# Fitting a helical minibinder to a phenazine biosynthesis protein

The site on this phenazine biosynthesis protein is made mostly of loops, where nonpolar side chains lie among charged groups and exposed backbone. A binder has to cover the nonpolar surface while leaving each polar group with either water or a suitable partner.

Target sequence: MDYIVVDAFTRTPLEGNPVAVFLVDVPLPAERMQRIAREMNLSEVVFVMPPKQGGDVHVRIFTPVNELPFAGHPLLGTAVALRHVKAQDRFVFETGMGLVPFDVRSDAPGEAYVTMQQPIPTWTRFDRAERLLEALGVEASMLPVEAYRNGPRHVFVTLPDASALSDVHPDHRALAEFEDMSAMCLAPAGDHWRCRMFSPAYGVVEDAATGSAAGPIAIHLARHGLISWGEPLHLLQGVEIKRPSHMHALVYGSAHGIEAVEVSGHGVVVARGRLGV

Starting binder sequence: DEDEEEEIEEFAEAMERMTRRFLRYLKRARRNGKNKKQTRNSIKRIFKFFILAAMNMFEDYAEKAKDNDELRARLRALAKRPIAEMFLRIRRR

Predicted structure:
Amino acid sequence: MDYIVVDAFTRTPLEGNPVAVFLVDVPLPAERMQRIAREMNLSEVVFVMPPKQGGDVHVRIFTPVNELPFAGHPLLGTAVALRHVKAQDRFVFETGMGLVPFDVRSDAPGEAYVTMQQPIPTWTRFDRAERLLEALGVEASMLPVEAYRNGPRHVFVTLPDASALSDVHPDHRALAEFEDMSAMCLAPAGDHWRCRMFSPAYGVVEDAATGSAAGPIAIHLARHGLISWGEPLHLLQGVEIKRPSHMHALVYGSAHGIEAVEVSGHGVVVARGRLGV
Amino acid sequence: DEDEEEEIEEFAEAMERMTRRFLRYLKRARRNGKNKKQTRNSIKRIFKFFILAAMNMFEDYAEKAKDNDELRARLRALAKRPIAEMFLRIRRR
């Protein structure tokens, strides 16, 4: 079974968030896809299959422990991999959250810049905020602790600066009591924001780039007056695990109605392989 | 009345807890700053976040009191006091 490894949200090999993209012609049982994801042991893997709902391809996304209806860096990596093997600059992926359009620009072989249209998230106040702060070992959140869902669920804790962000050392056993979410710490850093993602629930200790959270972070910051609606947001993740990842988010609309969520970044093909199964 | 006084007490306690936590962030910023400019910028940022946090807490409690102008005014005064106190602490240092 042939696959392509892409480092997502980076121009530089060995940075960003790696994803393995499997190009399959024949449907696999979900159990087998889950076992392959476990074997690869990356944050996520993607299976690309023939379309069934009017898109260009059907995609299924697996962590080592479960399937996700939508994710950021795996789909960005998939767009890079498909552009690498096809001369096509636009894709519509069939996902568990519906049809997701991608624009892809390739400036060099194996490298591309991808812009994705993400599902518009819903959000709510997180009712276990104090317990989460304790598990993260932080004093307080600078903004309300809120949960955003666009497939995965991301809960945001805001810290005053990059130093406070780097000092986060979560109690991972305590974090494991939180189901179906990631805990994401955010901090301002001059002309960009830094973030870190921890999620026992999604099978990862710390993620290098959490692209599905980039739009929700921009919404969160705009709702609380830290950026303007329509203002480009640059996010830097993965610094503490030595895989710097650059995500860009742009949210059109207002607090009364979000019109579109765009997330973009570079990706680079770093490996090709064949799984003997 | 009885429910109003309980609401006021709950809000005041929550504001006090939040203020103490932000004061700890301020203390960290003063201790860890490499120079006067960096320290001043960090303190300004933490204070801006504190104002935002106090206003968010007020809005949460004010929504529960939307039909009671007197209670809303009391809640607003309770949010303003810690902001003024923190401003004075920042200037003293």

The binder has 93 residues and meets the target with helices 1 and 2. Every residue numbered above 100 here belongs to the target. Each design is made from the best one so far, called the parent, and compared with it. All structures are computed, and the effects on binding are estimates that no experiment has tested.

## The margins of the interface

Q: What does E4→D, near the start of binder helix 1, do?

A: The design comes out about level with the parent in the prediction, and the substitution is not kept. Neither side chain makes lasting contact with the target, so shortening it while keeping its charge probably changes little.

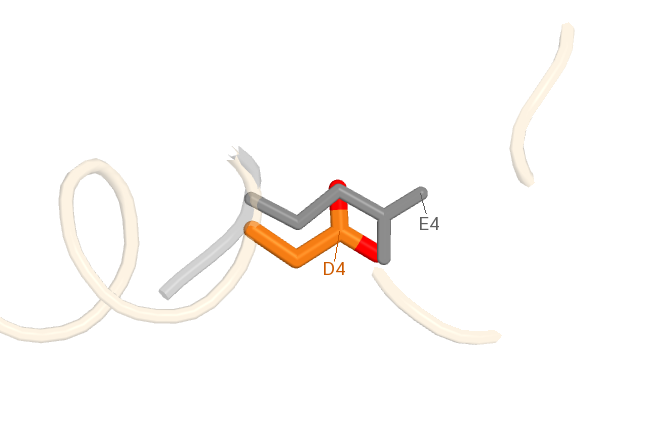
E4→D has no target residue near enough to draw; close-ups show the old side chain in gray, the new one in orange and target residues in blue. Here and below, any dashes link polar atoms that lie close in one sampled model; the text counts only contacts that most of the models share.

Q: How does S42→Q in helix 2 fare?

A: It comes out behind. Serine only grazes target D161, and the longer glutamine does no more, so the contacts do not explain the setback.

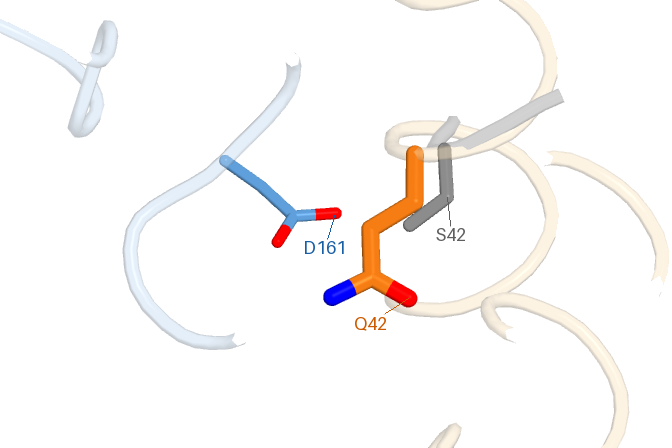
S42→Q beside target D161.

Q: What follows from reversing a charge in helix 2 with D60→R?

A: The prediction puts this design far behind. Binder D60 forms a salt bridge with target R125, while the variant has no reliably modelled binding position. Arginine replaces an attraction with a likely repulsion, and this parent apparently has nothing to offset it.

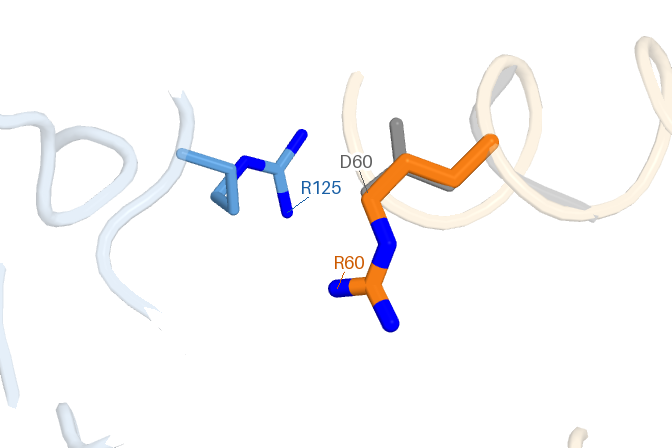
D60→R laid onto the parent's pose, with target R125.

## Along the target's loops

Q: What happens with Y25→L in helix 1?

A: The design falls far behind. Binder Y25 lies against target E139, A140, M142 and P160, and hydrogen-bonds to the backbone of E139 and A140. With leucine, the binder cannot be placed with confidence. Leucine is nonpolar too, but it lacks the broad ring and the hydroxyl, either of which may matter.

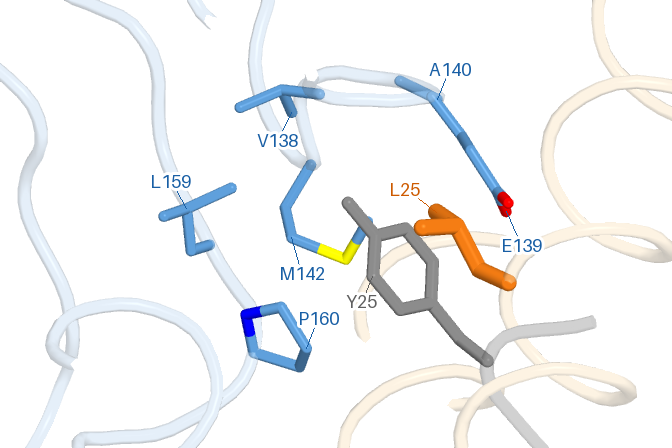
Y25→L among target V138, E139, A140, M142, L159 and P160.

Q: How do A14→K in helix 1 and N56→D in helix 2 do together?

A: They come out far behind. In the parent, A14 has no stable target contact and N56 rests on target P144; the variant's pose is uncertain. A carboxylate pressed against proline could pay for lost water without gaining a partner, but the effects of the two substitutions cannot be separated.

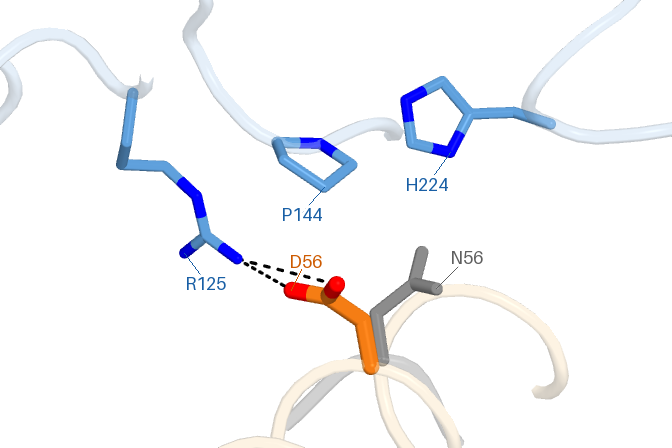
N56→D with target R125, P144 and H224.

Q: Where does R45→L in helix 2 leave the design?

A: It comes out ahead in the prediction and becomes the parent. Both side chains lean on target P188, but leucine plausibly suits the nonpolar ring better because it brings no charge.

Contacts also shift elsewhere. Binder R28 gains a salt bridge with target D161, K48 hydrogen-bonds to the backbone of G225, and F49 reaches L143. In exchange, binder R21 loses its salt bridge with E130, and target E139 loses its packing with R24 and its backbone hydrogen bond with Y25. The gain may owe as much to this resettling as to the leucine contact.

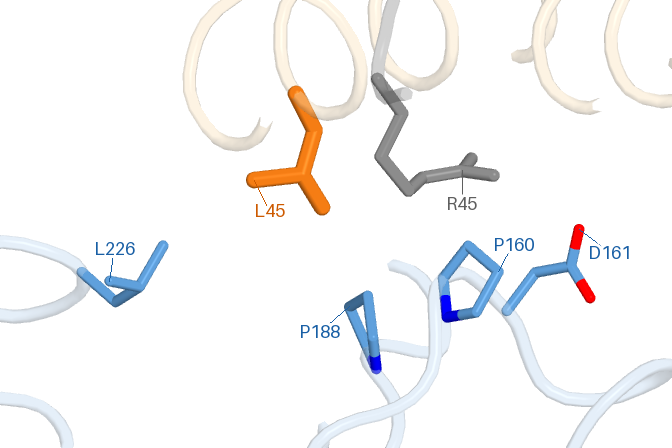
R45→L with target P160, D161, P188 and L226.

## Around target M142 and P188

Q: With L45 in place, what do F22→M and R24→Q in helix 1 do?

A: The pair lands far behind. Binder F22 sits against target M142 and R24 forms a salt bridge with E139, whereas the variant yields no dependable complex. Methionine trades a rigid ring for a flexible chain, and glutamine removes the positive charge. Either could be responsible.

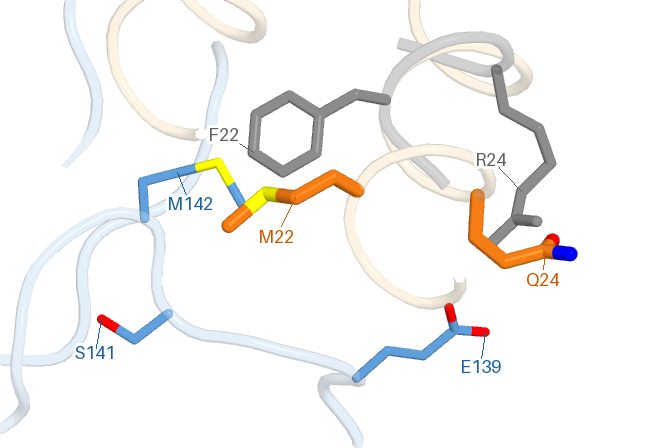
F22→M and R24→Q with target E139, S141 and M142.

Q: What about R21→M in helix 1 combined with F49→Y in helix 2?

A: This design comes out far behind. In the parent, R21 lies along target E139 and A140, and F49 nestles among M142, L143, T158, P188 and L226. No convincing pose emerges for the variant. It both removes a charge near an acidic residue and adds a hydroxyl in nonpolar surroundings, so this design alone cannot assign the cost.

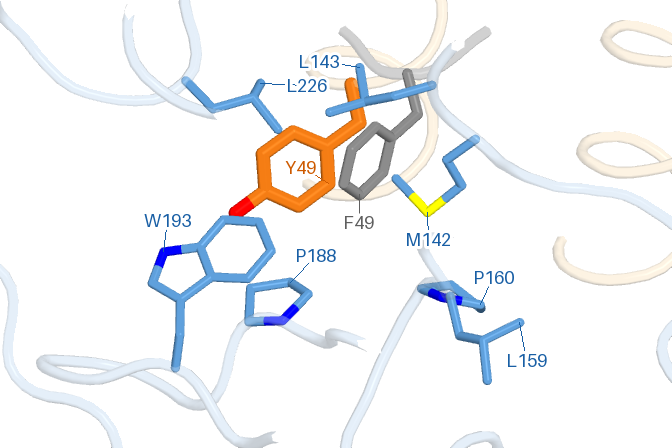
F49→Y with target M142, L143, L159, P160, P188, W193 and L226.

Q: How does Y25→L fare on the parent that carries L45?

A: Once more it trails far behind. Here Y25 touches target M142 and P160 without its earlier backbone hydrogen bonds, yet leucine still leaves the pose unresolved. This suggests that the ring's shape and reach matter in their own right.

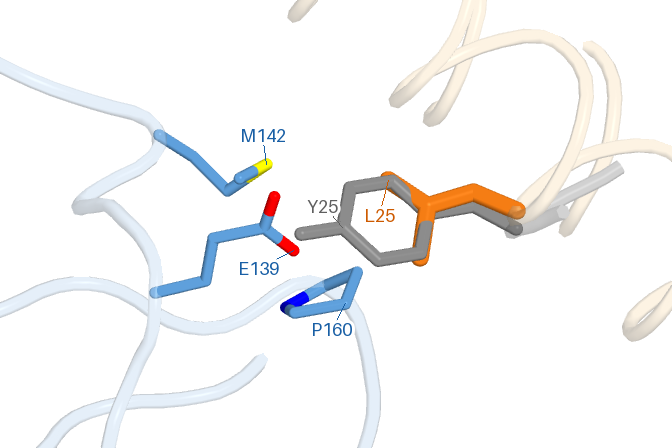
Y25→L with target E139, M142 and P160.

Q: What does F49→Y do alone?

A: It puts the design far behind in the prediction. Phenylalanine fits the largely nonpolar pocket around target M142, L143, P188 and L226, and with tyrosine the model finds no trustworthy placement. The added hydroxyl probably crowds the pocket or is buried without a partner. This substitution is enough to account for the earlier pair's result, leaving the effect of R21→M unknown.

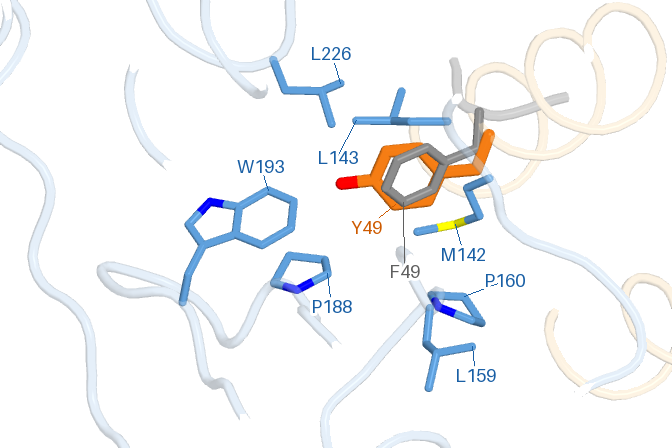
F49→Y amid target residues including M142, L143, P188, W193 and L226.

Q: How does L45→A in helix 2 compare with the parent?

A: It comes out far behind. Leucine covers target P188, while the alanine variant has no well-defined position on the target. Arginine and leucine both offer enough hydrocarbon to reach the proline, and a lone methyl group probably does not.

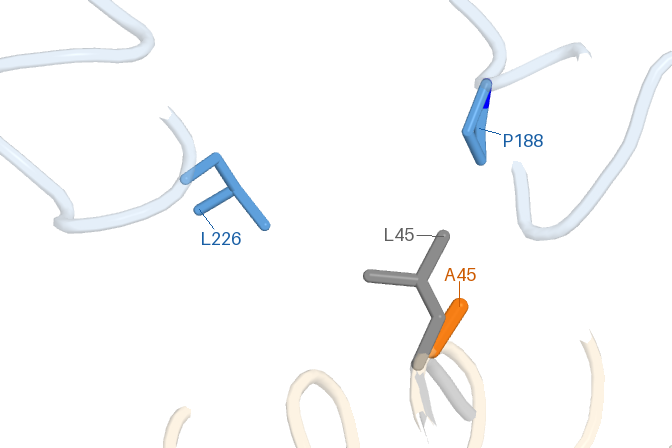
L45→A laid onto the parent's pose, with target P188 and L226.

## Near target L143, P144 and P160

Q: What comes of moving a side-chain branch with L52→I in helix 2?

A: The design comes out ahead, and I52 joins L45 in the parent. Leucine only brushes target L143, H224 and L226, whereas isoleucine settles against L143. The two have the same size and similar chemistry, so the predicted gain likely comes from shape.

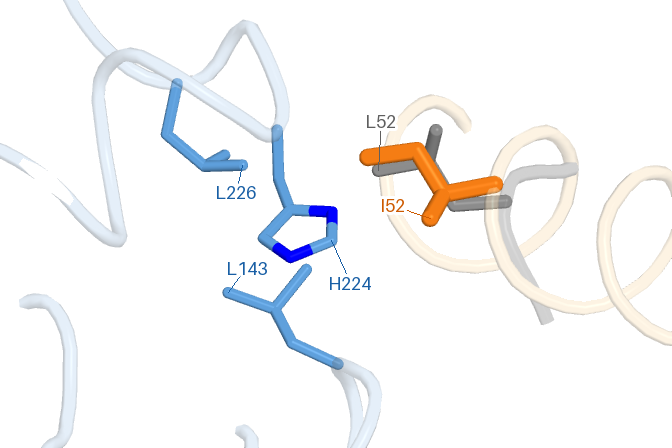
L52→I with target L143, H224 and L226.

Q: How do Y25→W in helix 1 and N56→L in helix 2 fare together?

A: The prediction places them far behind. Tryptophan keeps tyrosine's contacts with target M142 and P160 and adds A140, while leucine presses on P144, which asparagine only skims in this parent. However, the salt bridge from binder D60 to target R125 disappears. That loss may contribute, and the extra packing evidently does not ensure a better design.

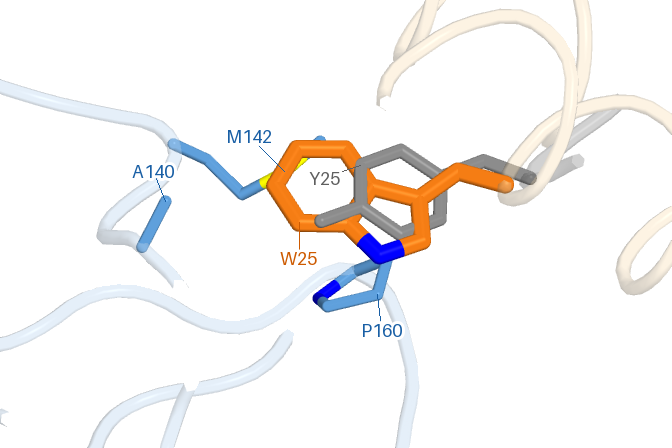
Y25→W with target A140, M142 and P160.

Q: And Y25→W by itself?

A: It comes out behind, by less than the pair. Tryptophan meets target M142 and P160 as tyrosine does, and binder N56 gains contact with P144, so the contacts offer no clear cause. With the leucine results, this suggests that tyrosine's dimensions suit position 25. The comparison also implies that N56→L adds a cost, at least alongside W25.

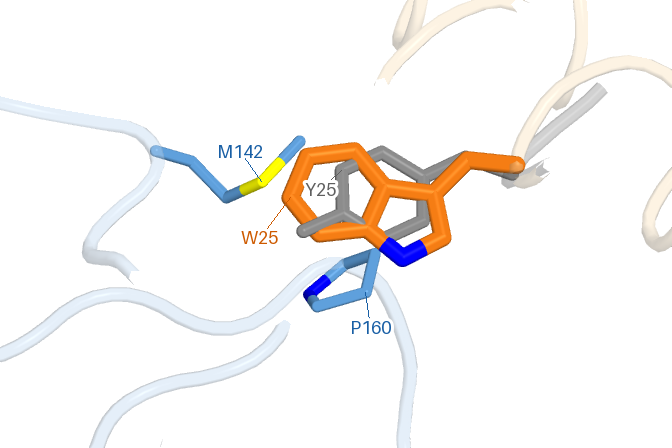
Y25→W with target M142 and P160.

## Helix 2 and target R125

Q: What happens when A53→M and D60→R are made together in helix 2?

A: The design comes out ahead in the prediction, and both substitutions pass into the parent. Alanine makes no lasting target contact, but methionine stretches across target M142, L143 and P144. Position 60 gives up its salt bridge and places a positive charge near target R125, which now pairs with binder E63. Binder I52 also gains contact with H224, and N56 with P144.

D60→R alone falls far behind on the starting design, so a reasonable inference is that the new packing and the replacement salt bridge make arginine tolerable here. Still, the parent has changed and A53→M is never tried alone, so the credit belongs to the pair.

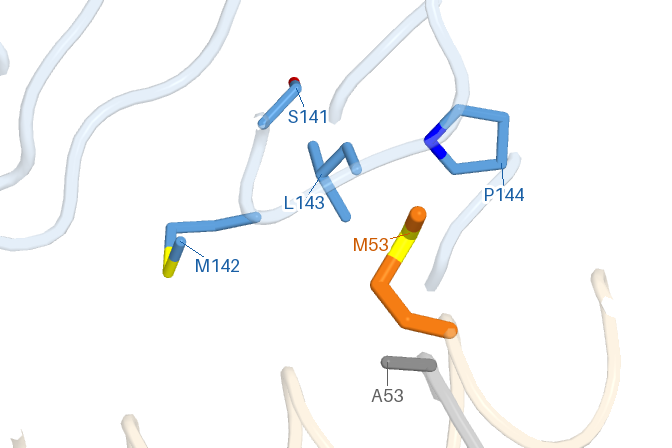
A53→M with target S141, M142, L143 and P144.

Q: What do L45→A and E63→L, both in helix 2, do to this parent?

A: They leave it far behind. L45 covers target P188 and E63 pairs with R125, and without them the modelled complex is unreliable. L45→A is already costly on an earlier parent. Removing the acid near R125 may add to the harm, but that effect is not isolated.

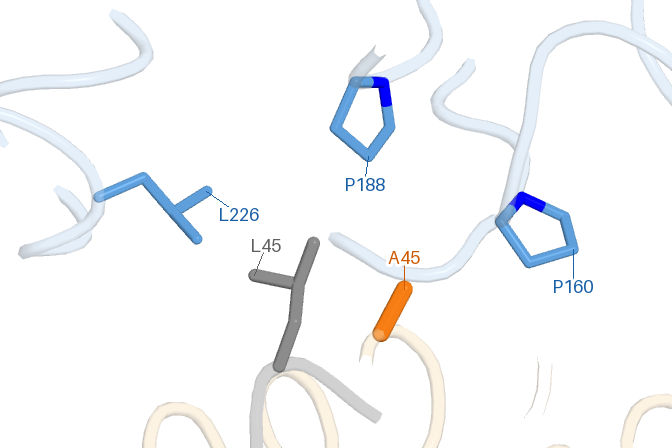
L45→A with target P160, P188 and L226.

## What this target asks of a binder

The best design carries R45→L, L52→I, A53→M and D60→R. It comes out far ahead of the start in the prediction, with a confidently modelled interface.

Final binder sequence: DEDEEEEIEEFAEAMERMTRRFLRYLKRARRNGKNKKQTRNSIKLIFKFFIIMAMNMFERYAEKAKDNDELRARLRALAKRPIAEMFLRIRRR

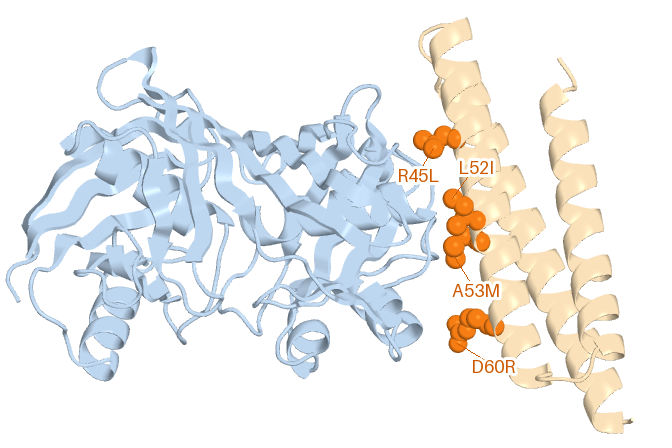
The whole final complex, with the target in pale blue, the binder in pale orange and side chains that differ from the start as orange spheres.

The predictions favor a nonpolar face on binder helix 2: phenylalanine at 49 in the pocket of target M142, L143, T158, P188, W193 and L226, leucine at 45 over P188, and isoleucine at 52 against L143 and H224. Methionine at 53, favored as part of a pair, extends this face to P144 beside binder N56. On helix 1, they favor tyrosine at 25 against target M142 and P160, with F22 also resting on M142.

Around this core, the favored design pairs binder R24 with target E139, R28 with D161, and K48 with the backbone of G225. Every parent also offers target R125 an acidic partner, from position 60 or 63.

The predictions argue against a hydroxyl on the ring at 49, alanine at 45, leucine or tryptophan at 25, and glutamine at 42. They also suggest caution in leaving target R125 unpaired or replacing binder F22, R24 or N56, though those three residues are changed only alongside other substitutions.